Fitting a nanobody to a greasy patch bordered by charges

A surface that mixes oily and charged side chains asks for two kinds of chemistry at once. A binder has to shield the nonpolar part from water without burying a charge that has no partner. The target here, an ABM domain-containing protein from Hyphomicrobiales, presented such a site, with methionines and leucines lying among lysines. Nothing was measured at the bench, and every structure and effect below came from a computational prediction.

The target sequence: MQSKVIELVSFSLKPSADPGAFLSDNAAVEAFCRGQEGFVSRRLSRDDNGGWVDCVEWESMEAAQAAAKAIGKAEGVGPWLAAIDMDGLAMRHLTVQAAL

The starting nanobody: QVQLQESGGGLVQPGGSLRLSCAASGDKIHIWSWGWYRQAPGHQRELVAVKVLGAIPIYTESVKGRFTISRDNARKMVYLQMNSLKPEDTAVYYCNADVLAEVGGKDEFYDYWGQGTQVTVSS

Co-folded model of the target and the binder:
């Protein structure tokens, strides 16, 4: 049995980006995730200061890595990713050690 | 327009080492992922290694433990350290990048490839 993996991405949007449009464009990312082998769940969250966290659970490290490689070429995700301030973006893949 | 330039290929004896480098040029670009691929005569191009942002790299099974991909975001560079080289590693090695770039006032993701660098492992 492979260990589940959390993909944790933190970022801010570009100053010119509209958060409403960003959330609308998110539908393409939802479609991408649902089509990826090993997708479990996703929570896209924001704080009061314009910080965002995209937290995705995958069945395996291999699934998480394949998805991270593939998303840049996925249909329709370009506008969503382009709204992100990439200079401050951080991505981590974390192997789940305990769960309830 | 992004351009990728590989370097560091050459002829080496079995058991030897080489370090490949690839530089990306271009303004207002962010490199999402770097990849190294290789193609031997009569074979399809195959993935060797991929590094997506800060995530753990992906390697094809035949190179695990021998090859290491690393990236330098400030210099827009990717490297492939190849140790314990075998004749089966002989191929043209291609640098690949998936890049967020501004083209015509639009930010989009583009897939770029270098021209390749020859690696030959023989006695």
């Amino acid at each position: 049995m492979q260990s589940k993996v959390i993909e944790l991405v933190s970022f801010s949007l570009k100053p010119s980006a509209d958060p409403g449009a960003f959330l609308s464009d998110n539908a393409a990312v939802e479609a991408f995730c649902r089509g990826q082998e090993g997708f479990v769940s996703r929570r896209l969250s924001r704080d009061d200061n314009g910080g965002w966290v995209d937290c995705v659970e995958w069945e395996s490290m291999e699934a998480a890595q394949a998805a991270a490689k593939a998303i840049g070429k996925a249909e329709g995700v370009g506008p969503w990713l382009a709204a992100i301030d990439m200079d401050g973006l951080a991505m981590r893949h974390l192997t789940v050690q305990a769960a309830l | 327009q992004v351009q990728l330039q590989e370097s560091g290929g050459g002829l080496v004896q079995p058991g030897g080492s080489l370090r490949l480098s690839c530089a990306a040029s271009g303004d207002k670009i962010h490199i999402w992922s770097w990849g190294w691929y290789r193609q031997a005569p009569g074979h399809q191009r195959e993935l060797v290694a991929v590094k997506v942002l800060g995530a753990i790299p992906i390697y094809t099974e035949s190179v695990k433990g021998r090859f290491t991909i690393s990236r330098d975001n400030a210099r827009k560079m990717v490297y492939l350290q190849m140790n314990s080289l075998k004749p089966e590693d002989t191929a043209v090695y291609y640098c690949n990048a998936d890049v967020l770039a501004e083209v015509g006032g639009k930010d989009e993701f583009y897939d770029y490839w270098g021209q390749g660098t020859q690696v030959t492992v023989s006695s």

Numbering runs sequentially along each chain and follows no antibody scheme. At the start, the binder's W32 in CDR1 lay against target I71, L81, M86 and M91. CDR2 ran from target Q65 to H93, and CDR3 reached target K14, K73 and A82. A script made each set of substitutions on the best sequence so far, called the working design, and each result was compared with it.

The first design changed D to N at position 107 in CDR3, and predicted binding stayed about the same. The aspartate had formed a salt bridge with target K14. The neutral amide gave that up, stayed against target A82 and added G78, suggesting that this charge pair was dispensable here. The starting sequence remained the working design.

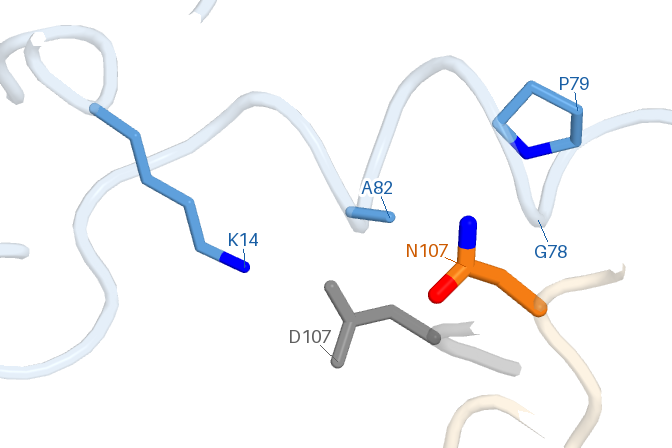
D to N at position 107, with the old side chain gray, the new one orange, and target K14, G78, P79 and A82 blue. In every panel, a dashed line is a polar contact in that particular model; the text goes by what most predictions agree on, which may be fewer bonds.

I to Q at position 58 in CDR2 was also computed to be neutral. Glutamine rested against target Q65 as isoleucine had, so the spot seemed to tolerate a polar side chain. Elsewhere, the binder's S33 and N96 gained hydrogen bonds to target K69, while W32 lost target M91. The substitution was not kept.

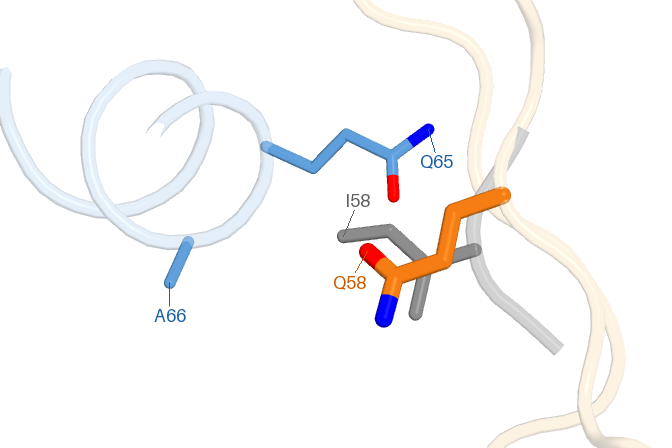
I to Q at position 58, beside target Q65 and A66.

Next came K to D at position 106 with D to E at position 111, both in CDR3. This design was predicted to bind more tightly and became the working design. Position 106 had no lasting target contact either way, and E111 preserved the salt bridge to target K73. The binder's D98 now paired with target K69 and K73, and S33 hydrogen-bonded to K69. A more negative loop plausibly suited these lysines, as might glutamate's longer reach, but the effects could not be separated.

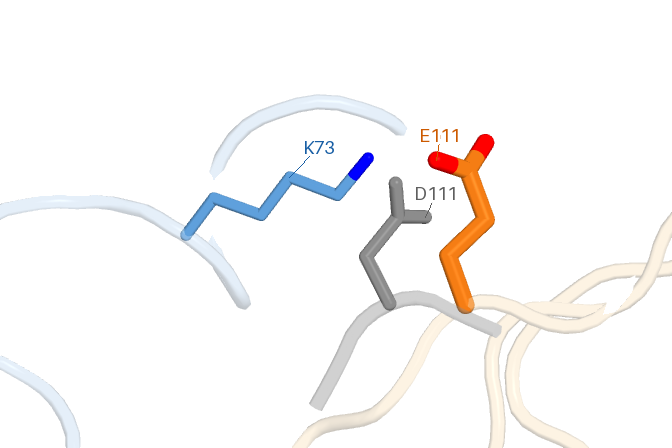
D to E at position 111, with target K73.

Changing L to F at position 100 in CDR3 was expected to help. In the working design, leucine had touched only target M86, whereas phenylalanine also reached L81 and A82. The broad ring probably covered more of this nonpolar patch, and since it was the only substitution, the gain could be assigned to it. F100 was carried forward.

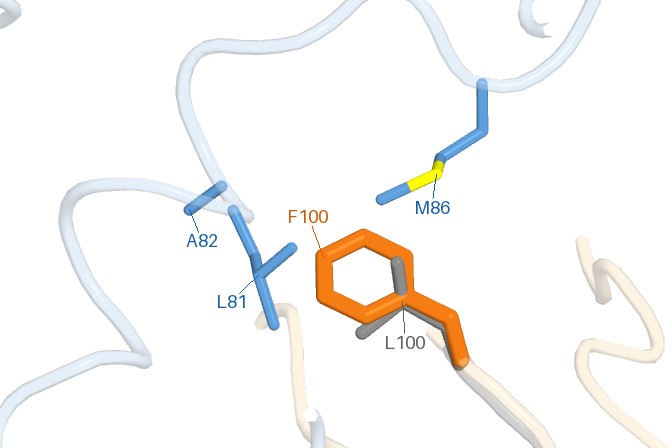
L to F at position 100, among target L81, A82 and M86.

W to M at position 34 in CDR1, combined with D to N at position 107, was computed to be unfavorable and was dropped. N107 exchanged the salt bridge for hydrogen bonds to target K14 and the backbone of L81 and I84, while the binder's D98 lost target K73. Neither residue at 34 held a steady target contact. Because N107 alone had been neutral earlier, removing the tryptophan may have disturbed the nanobody's own packing.

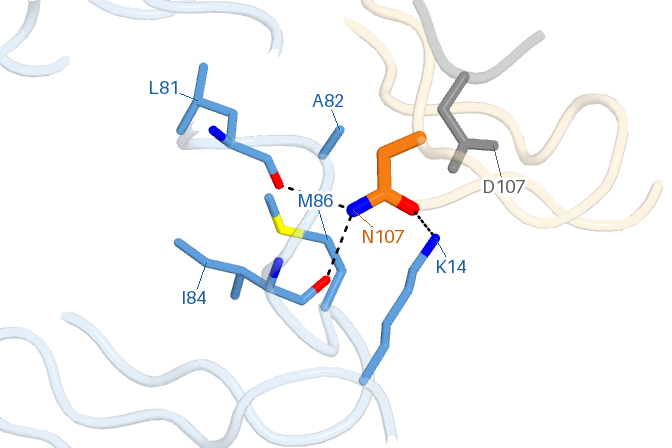
D to N at position 107, near target K14, L81, A82 and I84.

A design with L to F at position 53 in CDR2 and F to Y at position 109 in CDR3 was predicted to bind more weakly. F53 kept target L89 but lost M91, and Y109 kept target G72 while trading L81 for K73. The binder's W32 picked up target M91 but left I71 and M86. A rigid ring at 53 may have fitted less well than leucine, though either change could have been responsible. Neither was retained.

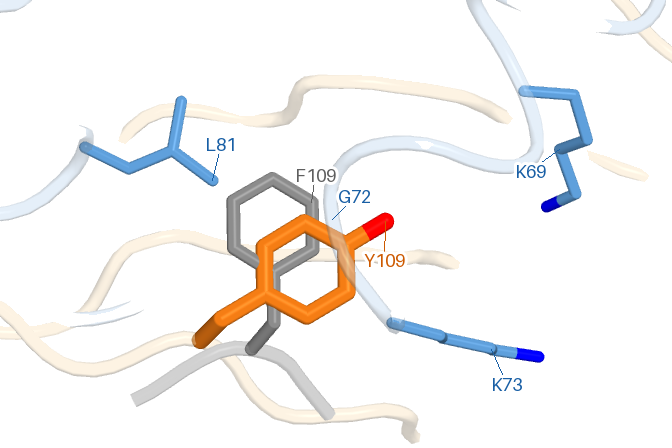
F to Y at position 109, with target G72, K73 and L81.

V to I at position 52 in CDR2 made no appreciable difference to predicted binding. Both side chains lay against target A68 and K69, so the extra carbon apparently found nothing new to cover. Valine stayed.

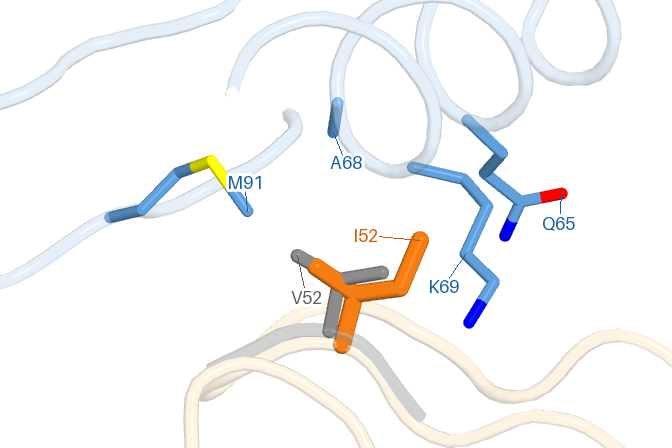
V to I at position 52, beside target A68 and K69.

Pairing H to N at position 30 in CDR1 with D to Y at position 107 was expected to hurt badly. Histidine had rested against target M86 and D87 and hydrogen-bonded to the latter, but the smaller asparagine made no stable contact. Y107 stayed on target A82, with a hydrogen bond to K14 replacing the salt bridge. The binder's L53 also lost target M91, and F100 lost M86. Uncovering those methionines was a plausible cost, and the pair was discarded.

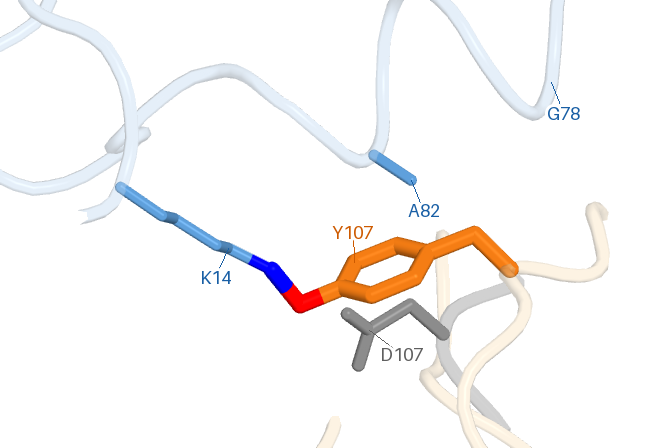
D to Y at position 107, with target K14, G78 and A82.

With I to K at position 58 and F to Y at position 109, the nanobody was predicted to bind more tightly, and this became the working design. K58 remained against target Q65, Y109 again moved from target L81 to K73, and the binder's A55 gained target M91. D98 lost its bridge to target K73. Tyrosine's polar ring may have suited a lysine neighbor, but the contacts did not clearly explain the gain. The result did cast suspicion on F53 in the earlier pairing with Y109.

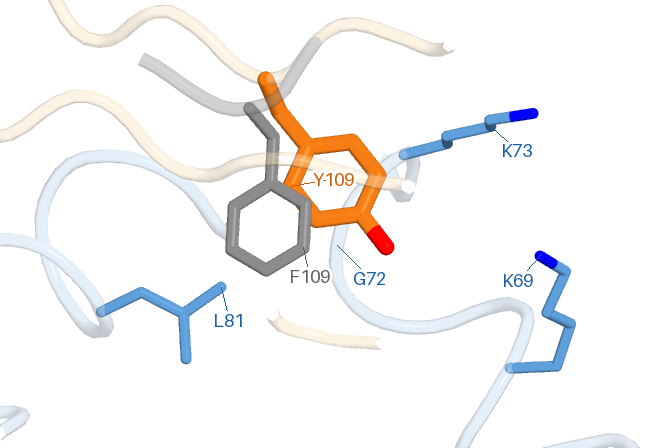
F to Y at position 109, alongside target K69, G72 and K73.

V to I at position 52 and D to N at position 107 were then made together and computed to be unfavorable. I52 added target M91, and N107 hydrogen-bonded to target K14 and the backbone of L81 and I84. However, the binder's W32 lost target I71 and M86, and A55 lost M91. The new polar contacts perhaps failed to repay the lost nonpolar ones. Each substitution had been neutral alone in an earlier background, but the pair was not kept.

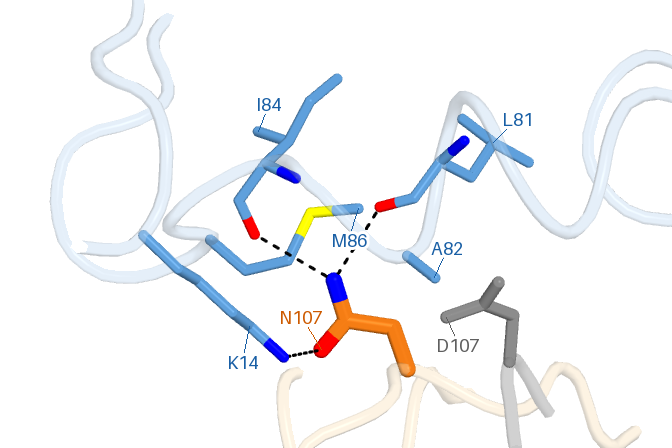
D to N at position 107 near target K14, L81 and I84, with the old binder laid onto the new pose.

D to I at position 98 in CDR3, along with E to D at position 111, was predicted to bind far more weakly. The complex could no longer be placed with confidence, so no new contacts could be read. D98 had paired with target K69, and E111 with target K73. Isoleucine cannot balance a charge, and aspartate at 111 had been tolerated at the start, making position 98 the likelier cause. Both acids were left as they were.

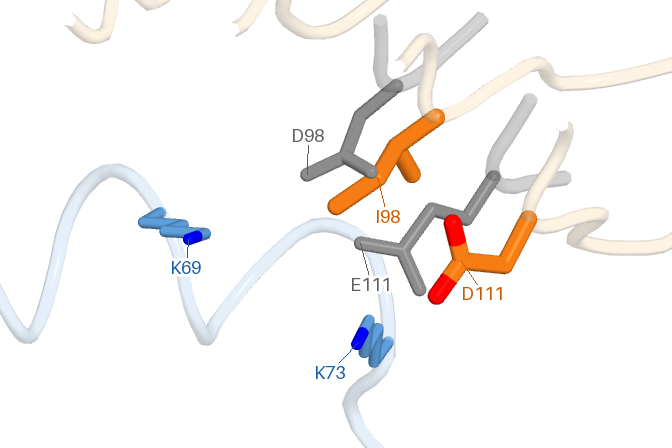
D to I at position 98 and E to D at position 111, with target K69 and K73.

Another design, P to D at position 57 in CDR2 with D to T at position 98, was computed to be strongly unfavorable and was rejected. Again no reliable binding geometry emerged. Proline's backbone had hydrogen-bonded to target Q65, and its ring may have steadied the loop. Threonine, although polar, could not supply the charge opposite target K69, which again pointed to D98 without isolating it.

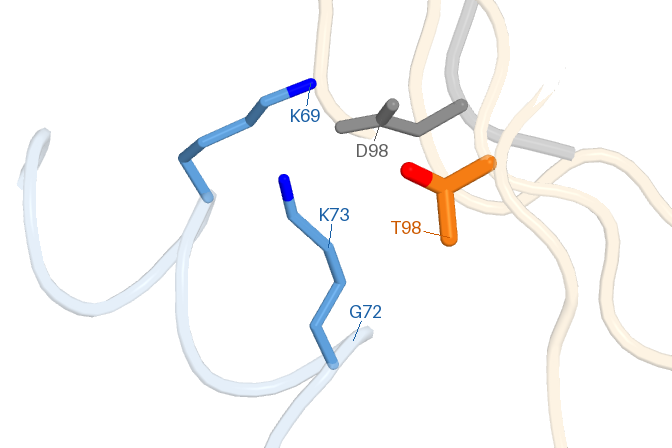
D to T at position 98, near target K69, G72 and K73.

Substituting F to M at position 100 and Y to N at position 109 was expected to hurt considerably. M100 still touched target L81 and M86, and N109 kept target G72 and K73, adding a hydrogen bond to the G72 backbone. Elsewhere, the binder's H30 lost target D87 and A55 lost H93. The similar contacts at the changed positions explained little, though smaller side chains may have covered the surface less fully. Both rings stayed.

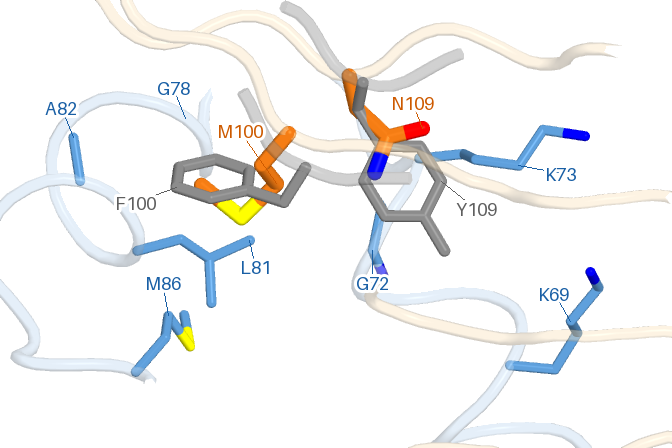
F to M at position 100 and Y to N at position 109, with target G72, K73, L81 and M86.

S to Q at position 33 in CDR1 and K to S at position 58 gave a design predicted to bind much more weakly. Q33 leaned against target K69 without serine's hydrogen bond, and the binder's D98 lost its salt bridge to that lysine. S58 hardly reached target Q65. Crowding at one position and a gap at the other could both have contributed. The working design stood.

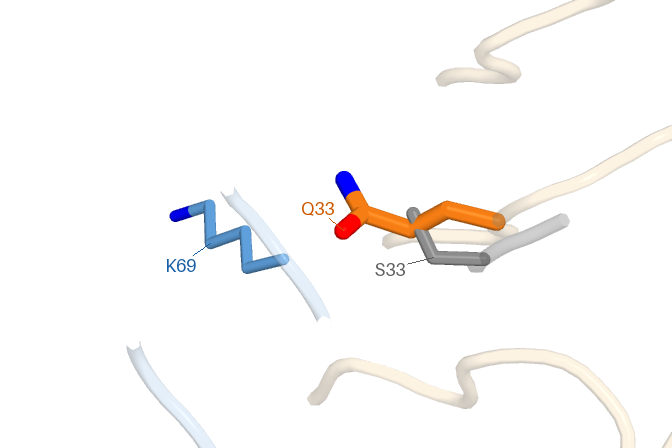
S to Q at position 33, beside target K69.

L to G at position 53, together with E to P at position 102 in CDR3, was computed to be highly unfavorable. Glycine, lacking a side chain, left target L89 and M91. E102 had only grazed target K14, and proline made no lasting contact, though it could have reshaped the loop. Lost nonpolar contact was the simplest reading, and neither change was adopted.

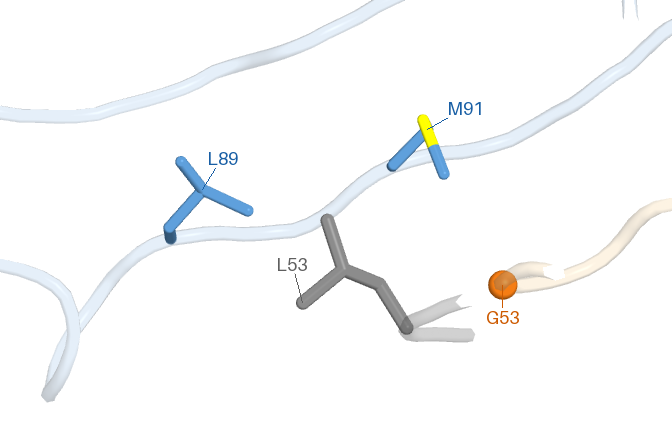
L to G at position 53, with target L89 and M91.

L to I at position 53 with Y to R at position 109 was expected to hurt severely, and was set aside. The nanobody shifted on the target. I53 met target M86 instead of L89 and M91, R109 held no steady contact, and the binder's H30 lost target M86 and D87. Arginine may have been repelled by target K73, and isoleucine's branching close to the backbone may have fitted poorly.

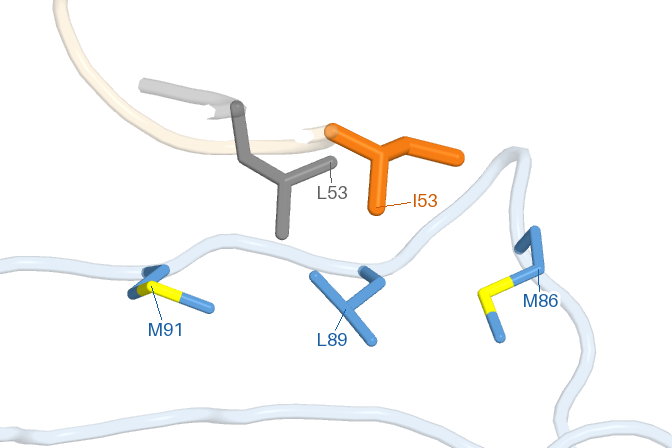
L to I at position 53, near target M86, L89 and M91.

The best design overall carried I to K at position 58, L to F at 100, K to D at 106, F to Y at 109 and D to E at 111. It was predicted to bind far more tightly than the start, with a confidently modelled interface.

Its sequence: QVQLQESGGGLVQPGGSLRLSCAASGDKIHIWSWGWYRQAPGHQRELVAVKVLGAIPKYTESVKGRFTISRDNARKMVYLQMNSLKPEDTAVYYCNADVFAEVGGDDEYYEYWGQGTQVTVSS

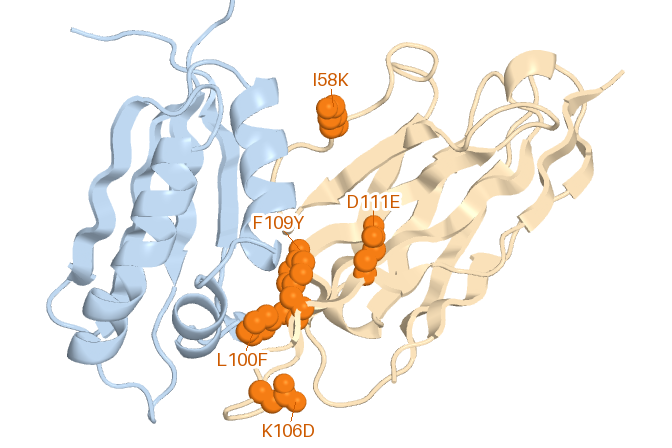
The final complex, with the target pale blue, the binder pale orange and the side chains that differ from the start as orange spheres.

The predictions favored broad nonpolar cover for the middle of this site. That meant the binder's W32, never varied, over target I71, M86 and M91, a phenylalanine at 100 over target L81 and M86, and a leucine at 53 against target L89 and M91. Around it, they favored acids at binder positions 98 and 111 facing target K69 and K73, a small hydrogen-bonding serine at 33, histidine at 30 beside target M86 and D87, and an aromatic ring at 109 by target G72. The backbone at binder positions 56 and 57 held target Q65, while 58 accepted longer side chains of varied polarity.

The predictions disfavored designs that removed the charge at 98, replaced L53, shrank the rings at 30, 100 or 109, or put arginine beside target K73. Those warnings all came from paired substitutions, so the blame on any single position remained an inference. Extra hydrogen bonds from position 107 brought no predicted gain, whereas the clearest individual benefit came from a larger ring on the target's nonpolar patch.